The target is a DUF1877 domain-containing protein from Betaproteobacteria.

Target sequence: MGMLVNVVVADPEDAGAIIESPKPIEEEWKGFESRGLDQAKFAMLHALLTGELFDEAMSDCGPVYAASEEGPWLMKLPDETVQQLARLDEDALDRVGEELAATEEFEADGWPSDAVMGFVNDLADLAGVARAQGRAMFVWMAADA

Starting minibinder: MKKAKDMSIEEMKEKMRELLEKFPDYPVIREKIKKFLEKDSDDRESAYRDFRFLISSIYYFVTVEGDEKLIKVMEKYYEMVKRR

Predicted complex (target, then binder):
Amino acid sequence: MGMLVNVVVADPEDAGAIIESPKPIEEEWKGFESRGLDQAKFAMLHALLTGELFDEAMSDCGPVYAASEEGPWLMKLPDETVQQLARLDEDALDRVGEELAATEEFEADGWPSDAVMGFVNDLADLAGVARAQGRAMFVWMAADA
Amino acid sequence: MKKAKDMSIEEMKEKMRELLEKFPDYPVIREKIKKFLEKDSDDRESAYRDFRFLISSIYYFVTVEGDEKLIKVMEKYYEMVKRR
């Protein structure tokens, strides 16, 4: 089931404040909001960018904090994936988006190809900011009513 | 050349053993390939996805590195998993 997601750039020490926020992107953290994402979609991206086995990518993209059993949850995007997002050129990012769009995780949820491309580009732009600042990327996830 | 979608798990592993020998100086890539080889599974669809993603990730890496010899190696492997 897809979730409401805020992807933000932050210092690792901010994790506690992020998990406690009702909407992190409205606070002082640079980021973007998206819907219809979940752990499996981030794990697919992580595996595609880094070559991790998908089962391990699921574990790597598991929440590091949970506010409660009903959420919100916080995951730290793996550093290897942030670095790849920041360093890939436009042609490589286009190939990543095309490959993601063809996965069952995105197709079953009805993501059009250009929406997947937009998501990858938003992540890459934010990863560039994270790398320039020496910061991490966090994914705050909440149940989407 | 045989497409990856038509390969058995054993055939995919053989291709990864070949590929491992092309990357003697890349310990991270070697570790990823070895993890694929060491996984004991009979779930072909899961192995096929892991195979495709591993090849794609290595191809992305070598293209950013600009290593012309490894790019040519990976073009061959990428053709096995490429859509179209």
């Amino acid at each position: 089931m897809g979730m409401l997601v805020n992807v933000v750039v932050a210092d690792p020490e901010d994790a506690g404040a992020i998990i406690e926020s009702p909407k992190p992107i409205e606070e002082e953290w640079k980021g973007f909001e998206s819907r219809g994402l979940d752990q499996a979609k981030f794990a697919m991206l992580h595996a595609l960018l880094t070559g991790e086995l998908f089962d391990e990518a699921m574990s790597d993209c598991g929440p590091v904090y949970a506010a409660s059993e009903e959420g919100p949850w916080l995951m730290k995007l793996p550093d290897e994936t942030v670095q790849q997002l920041a360093r890939l050129d436009e042609d490589a990012l286009d190939r990543v988006g095309e490959e993601l769009a063809a996965t069952e995780e995105f197709e079953a949820d009805g993501w059009p190809s250009d929406a997947v491309m937009g998501f990858v580009n938003d992540l890459a732009d934010l990863a560039g900011v994270a790398r320039a600042q020496g910061r991490a990327m966090f994914v705050w996830m909440a149940a989407d009513a | 050349m045989k497409k990856a979608k038509d390969m058995s798990i054993e055939e995919m592993k053989e291709k990864m053993r070949e590929l491992l020998e092309k990357f003697p100086d890349y310990p991270v890539i070697r570790e990823k390939i070895k993890k694929f080889l060491e996984k004991d599974s009979d779930d072909r669809e899961s192995a096929y996805r892991d195979f495709r993603f591993l090849i794609s990730s290595i191809y992305y890496f070598v293209t950013v590195e600009g290593d012309e010899k490894l790019i040519k190696v990976m073009e061959k492997y990428y053709e096995m998993v490429k859509r179209r």

All structures here are computed, so every effect on binding is a prediction rather than a measurement.

What do K35E, K39L and R52V do to the starting binder, our first template? All three original residues form salt bridges to the target: Lys35 to Glu52 and Glu56, Lys39 to Asp55, and Arg52 to Glu99.

Result: This step is predicted to impair binding severely. Those bridges vanish, and the new Glu35 sits near the target's Glu56. Removing positive charges and adding a negative one probably suits this acidic surface poorly.

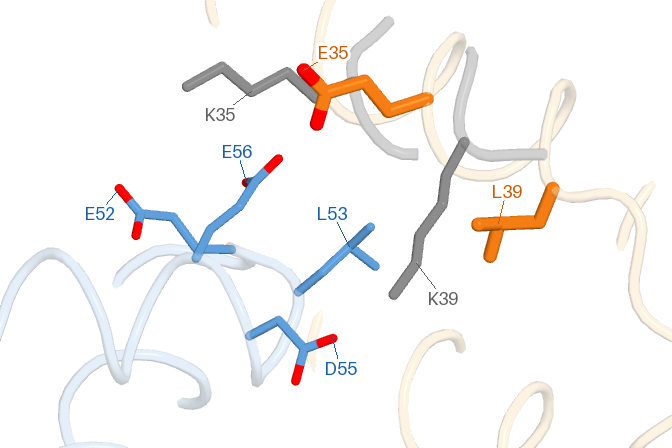
K35E and K39L near the target's Glu52, Leu53, Asp55 and Glu56, with old side chains in gray, new ones in orange and target residues in blue. Only one of the repeated predictions is pictured each time, with dashes for its possible hydrogen bonds; the text follows the consensus of the predictions, so the two can differ.

How does the template respond to D50N, S57G and T63L, all in its third helix? Asp50 hydrogen-bonds to the backbone of the target's Phe54, Ser57 touches Thr50 and bonds to the backbone of Gly51, and Thr63 has no steady partner.

Result: The edits are predicted to be helpful, and this becomes the template. Asn50 keeps the old bond, Leu63 grazes the target's Ala92 and Arg95, and Gly57 makes a backbone-to-backbone hydrogen bond with Leu48. Glycine may let the helix settle closer, though no edit is tested alone.

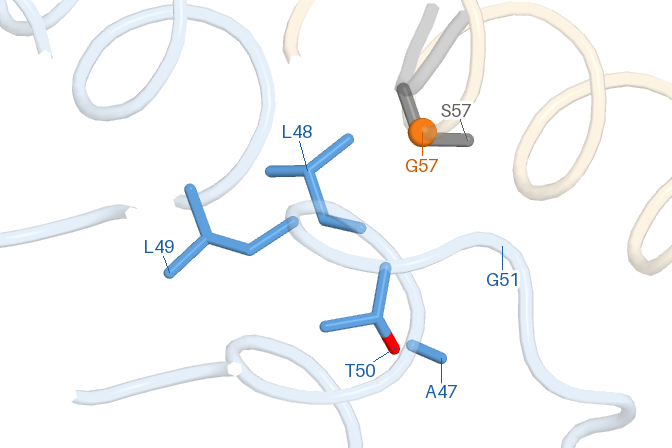
S57G beside the target's stretch from Ala47 to Gly51.

What happens with Y59K, Y60I and R83G? The binder's Tyr59 brushes the target's Arg95, Tyr60 nestles among Leu48, Leu49, Leu88, Ala92 and Val96, and Arg83 rests against Glu99 and Ala102.

Result: Predicted binding is greatly impaired. Ile60 reaches less of the hydrophobic patch, Lys59 puts a positive charge beside the target's Arg95, and Gly83 loses touch. The binder shifts and gives up Gly57's backbone bond. Poorer packing and repulsion may both contribute.

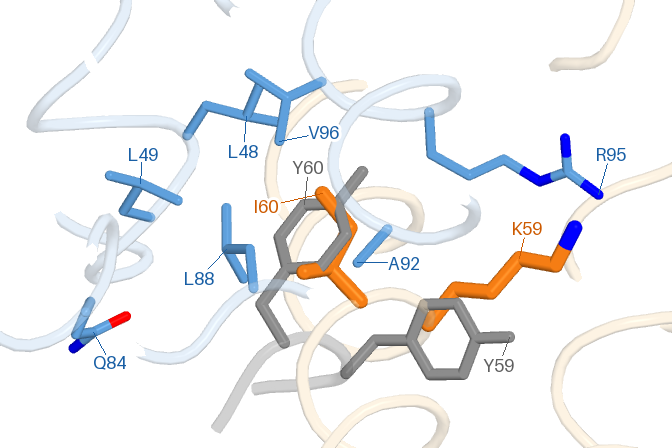
Y60I and Y59K with target residues including Leu48, Leu49, Leu88, Arg95 and Val96.

Where do N50D and F53L lead? The binder's Asn50 touches the target's Leu53 and bonds to the backbone of Phe54, while its Phe53 lies against Met44, Ala47 and Leu48.

Result: The pair is predicted to improve binding and is carried into the template. The restored Asp50 keeps the same contacts. The binder's new Leu53 retains the ring's partners and adds the target's Phe54, while Tyr60 and Tyr78 gain hydrogen bonds to Glu99. Leucine may fit this nonpolar spot more comfortably, but the credit cannot be divided.

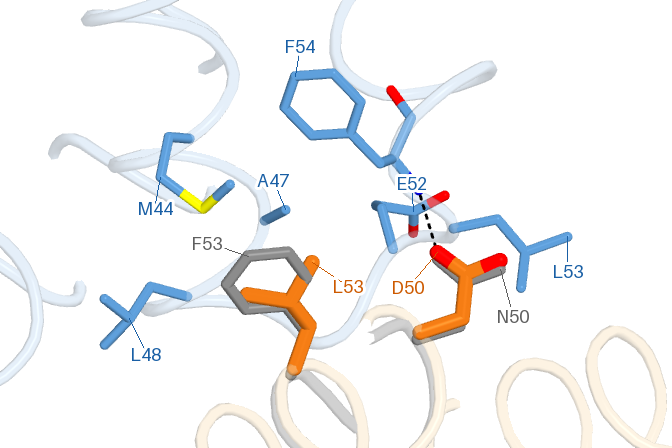
F53L and N50D with target residues including Met44, Ala47, Leu48, Leu53 and Phe54.

What about F61P, V64A and R83Q? The binder's Phe61 only skims the target's Gln84, Val64 leans on Arg87 and Leu88, and Arg83 touches Ala102.

Result: The step is predicted to be very harmful. Ala64 no longer reaches the target's Leu88, although Gln83 still meets Ala102. Pro61 lacks the backbone hydrogen that a helix needs, so it may strain the main binding helix.

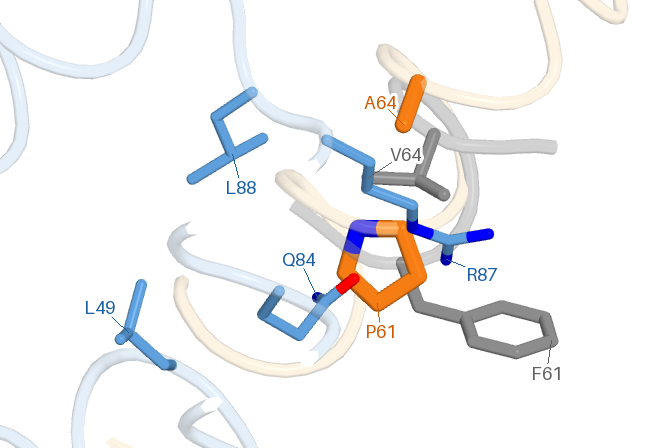
V64A and F61P near the target's Leu49, Gln84, Arg87 and Leu88.

How do S56R, L63Y and Y78T fare? The binder's Ser56 and Tyr78 both hydrogen-bond to the target's Glu99, with Tyr78 also touching Arg95. Leu63 lightly contacts Leu88, Ala92 and Arg95.

Result: Together they are predicted to be harmless, and the template stays. Arg56 forms a salt bridge with the target's Glu99 and Tyr63 bonds to Asp89, but Thr78 falls out of contact. Gains and losses may cancel.

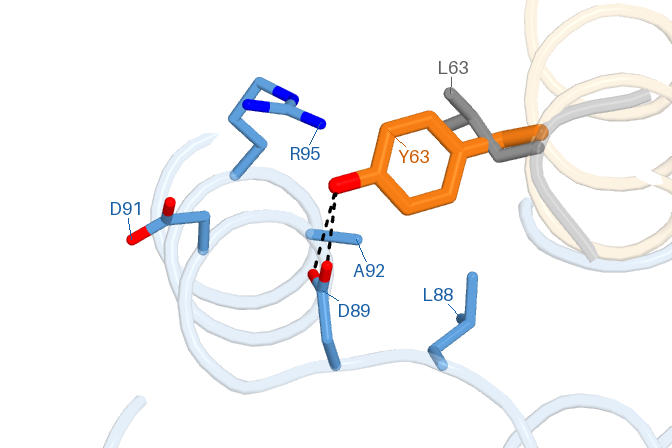
L63Y beside the target's Leu88, Asp89, Asp91, Ala92 and Arg95.

What follows from D50H and G57L? The binder's Asp50 bonds to the backbone of the target's Phe54, and Gly57 to that of Leu48.

Result: These edits are predicted to impair binding drastically, and the model cannot place the binder with confidence. That leaves no contacts to interpret. Plausibly, leucine is too bulky where only glycine or serine has sat before, though histidine could share the blame.

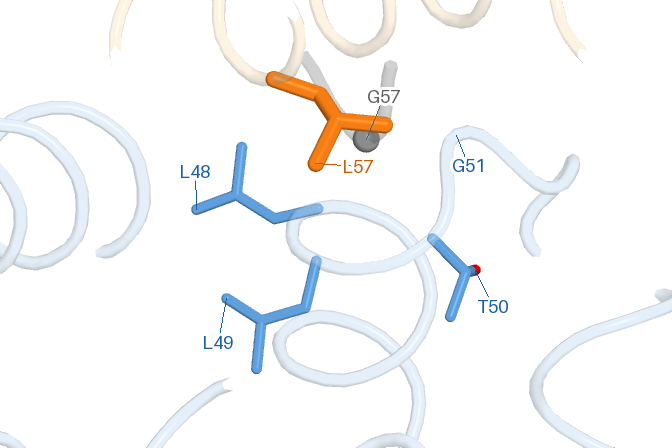
G57L with the target's Leu48, Leu49, Thr50 and Gly51.

What is the effect of S56F and K82R? The binder's Ser56 bonds to the target's Glu99, while Lys82, in a loop, has no lasting contact.

Result: Predicted binding is essentially unchanged, and neither edit is kept. Phe56 lies against the target's Leu48 and Glu99, and Arg82 just reaches Glu99. The binder's Tyr60 loses its hydrogen bonds, but Arg52 gains a salt bridge to Glu99, perhaps in compensation.

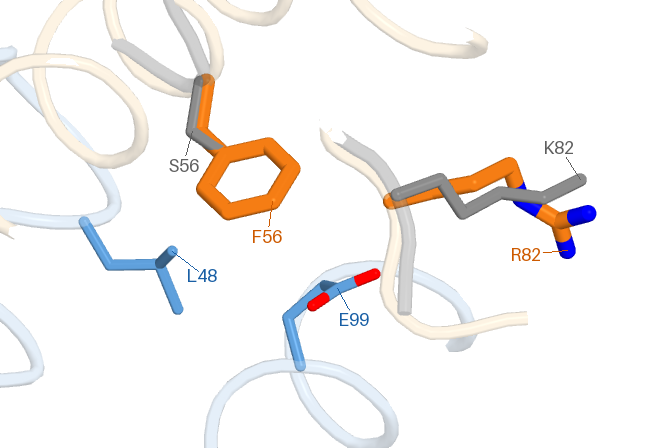
S56F and K82R near the target's Leu48 and Glu99.

How does the template take K35T, L53S and S56G? Its Lys35 pairs with the target's Glu52 and Glu56, its Leu53 sits among Met44, Ala47, Leu48 and Phe54, and Ser56 bonds to Glu99.

Result: The combination is predicted to do major harm. Thr35 forms no salt bridges, Ser53 loses the target's Met44 and Phe54, and Gly56 drops the Glu99 bond. Gly57's backbone bond also goes. The binder probably suffers from giving up both charge pairing and hydrophobic contact.

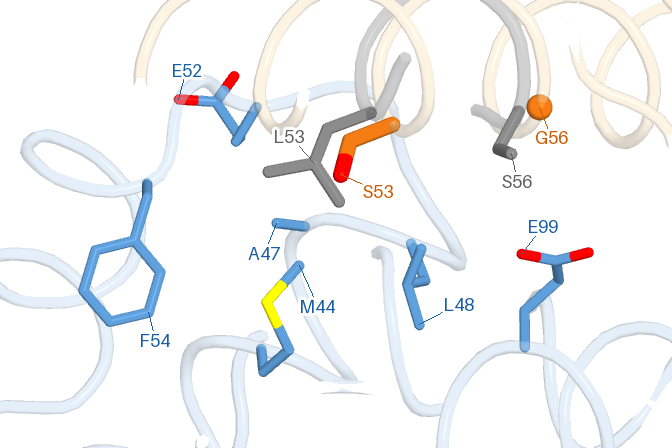
L53S and S56G with target residues including Met44, Ala47, Leu48, Phe54 and Glu99.

What comes of L54A, S56E and F61Y? The binder's Leu54 touches the target's Gly51, Ser56 bonds to Glu99, and Phe61 brushes Gln84.

Result: The set is predicted to be harmless, and the template stands. Tyr61 hydrogen-bonds to the target's Glu80 and touches Thr50 and Gln84. That may offset the fainter contact of Ala54 and the like charges of the binder's Glu56 and the target's Glu99.

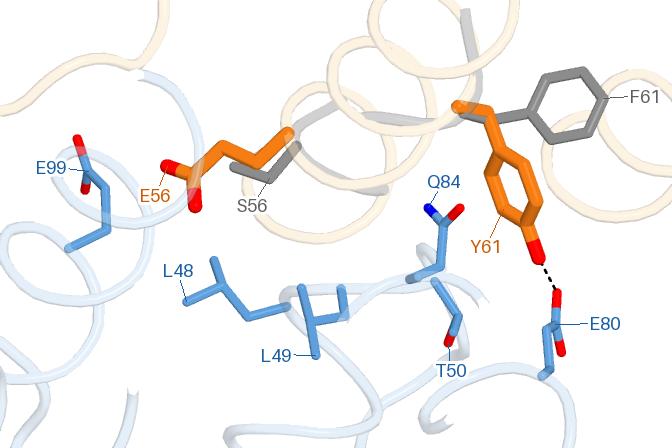
F61Y and S56E with target residues including Thr50, Glu80, Gln84 and Glu99.

What do K32N, S56Q and V64Q bring? The binder's Lys32 forms salt bridges with the target's Glu52 and Glu80 and bonds to the backbone of Thr50. Ser56 bonds to Glu99, and Val64 meets Arg87 and Leu88.

Result: Binding is predicted to be sharply impaired. Asn32 makes only glancing contacts, and the binder's Lys35 also loses its bridge to Glu52. Gln56 touches the target's Leu48 and Glu99, and Gln64 bonds to Gln84. Since position 56 has accepted varied side chains, the other edits are likelier causes.

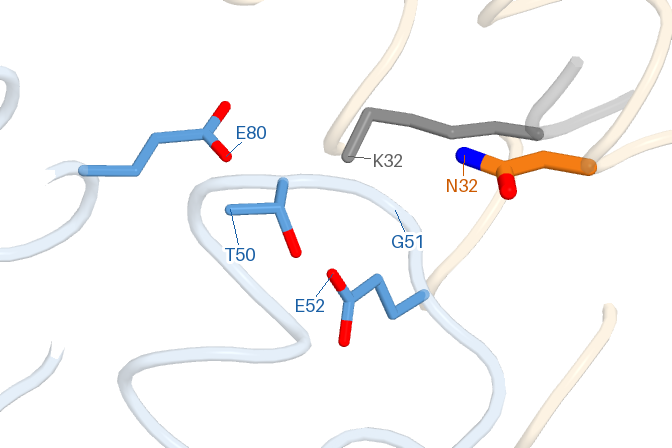
K32N near the target's Thr50, Gly51, Glu52 and Glu80.

What changes with D50N and Y60F? The binder's Asp50 bonds to the backbone of the target's Phe54. Tyr60 touches Leu49, Leu88 and Val96, and hydrogen-bonds to Glu99 and the Val96 backbone.

Result: The pair is predicted to be neutral and is not adopted. Asn50 preserves the backbone bond. Phe60 loses the hydrogen bonds but keeps the packing, adding the target's Leu48 and Arg95. The ring seems to matter more than its hydroxyl.

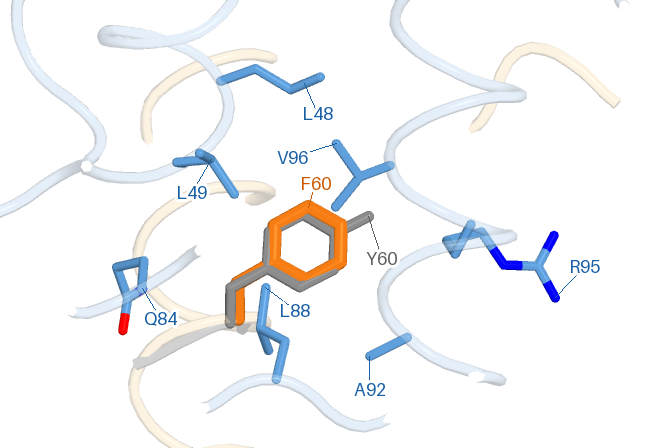
Y60F among target residues including Leu48, Leu49, Leu88, Arg95 and Val96.

And V28T with R83L? The binder's Val28, in the second helix, has no regular partner, while Arg83 touches the target's Ala102.

Result: Both together are predicted to be harmless, leaving the template as it is. Neither new residue holds a contact, which suggests that the one with Ala102 is dispensable.

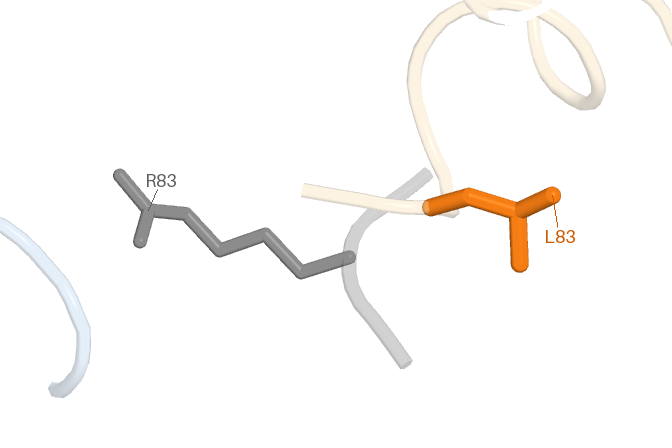
R83L, with the old binder overlaid on the new pose and no target residue close enough to draw.

How do L63M and R83M play out? The binder's Leu63 grazes the target's Leu88, Ala92 and Arg95, and Arg83 meets Ala102.

Result: No real change in binding is predicted, so the template remains. Met63 makes the same light contacts and Met83 has no steady partner. Both positions appear peripheral.

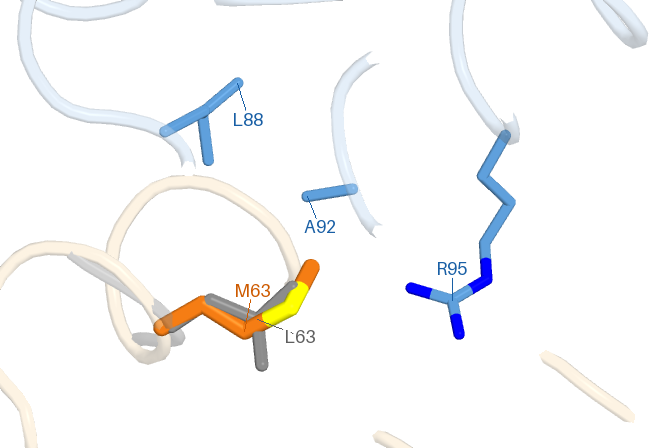
L63M beside the target's Leu88, Ala92 and Arg95.

What happens with L53F and Y60Q? The binder's Leu53 contacts the target's Met44, Ala47, Leu48 and Phe54. Tyr60 lies against Leu49, Leu88 and Val96 and bonds to Glu99.

Result: This step is predicted to impair binding. Phe53 keeps the same partners, while Gln60 bonds to the target's Arg95 but leaves Leu49 and Val96. The binder's Lys32 and Lys35 lose salt bridges too. A polar side chain probably replaces the ring at 60 poorly, though Phe53 may contribute.

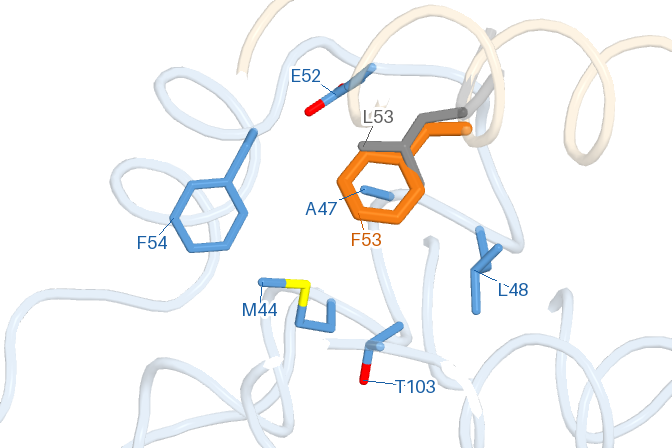
L53F with target residues including Met44, Ala47, Leu48 and Phe54.

Where do L53V, Y59W and V64E take the design? The binder's Leu53 sits among the target's Met44, Ala47, Leu48 and Phe54, Tyr59 skims Arg95, and Val64 touches Arg87 and Leu88.

Result: The edits are predicted to be harmful. Val53 falls short of the target's Phe54, and Glu64 gains a salt bridge with Arg87 but loses Leu88. Trp59 rests on Arg95. These gains apparently cannot offset the thinner hydrophobic packing and the salt bridges lost by the binder's Lys32 and Lys35.

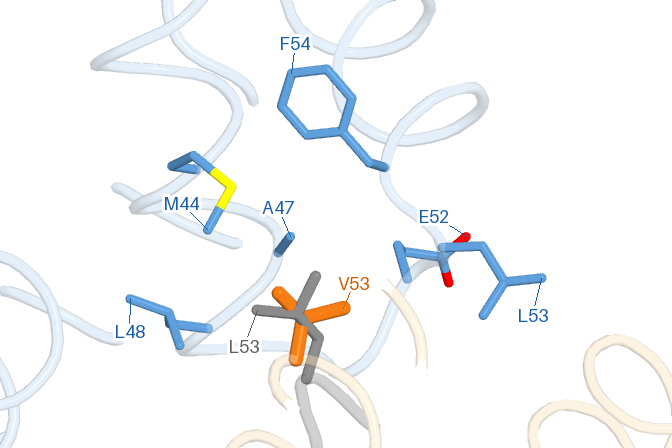
L53V with target residues including Met44, Ala47, Leu48 and Phe54.

The best design is the template from the fourth step. It carries F53L, S57G and T63L and is predicted to bind better than the start, with a confidently modelled interface.

Final minibinder: MKKAKDMSIEEMKEKMRELLEKFPDYPVIREKIKKFLEKDSDDRESAYRDFRLLISGIYYFVLVEGDEKLIKVMEKYYEMVKRR

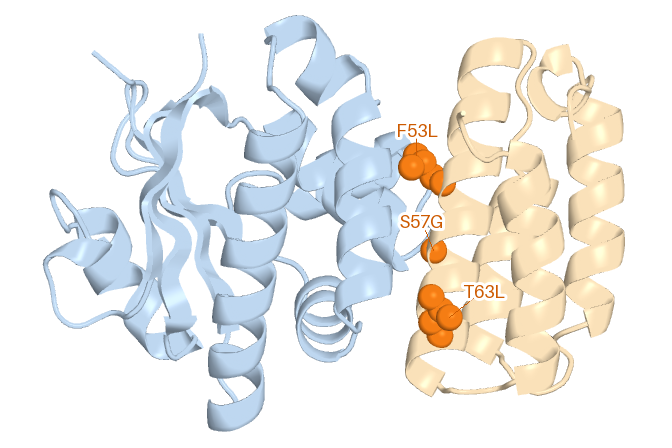
The final complex, with the target in pale blue, the binder in pale orange and side chains that differ from the start as orange spheres.

Because edits came in groups, the lessons for single positions are inferences. The predictions favor a hydrophobic face on the binder's third helix: leucine at 53 against the target's Met44, Ala47, Leu48 and Phe54, tyrosine or phenylalanine at 60 against Leu49, Leu88 and Val96, and valine at 64 against Leu88. They also favor glycine at 57, close to the target's backbone, and aspartate or asparagine at 50 to bond with the backbone of Phe54. Beside this core, lysines at 32 and 35 suit the target's Glu52, Glu56 and Glu80.

Binder positions 56, 63 and 83 look more forgiving. The predictions disfavor removing those lysines, shrinking the core's hydrophobic side chains or making them polar, adding bulk at 57, and putting proline in the binding helix.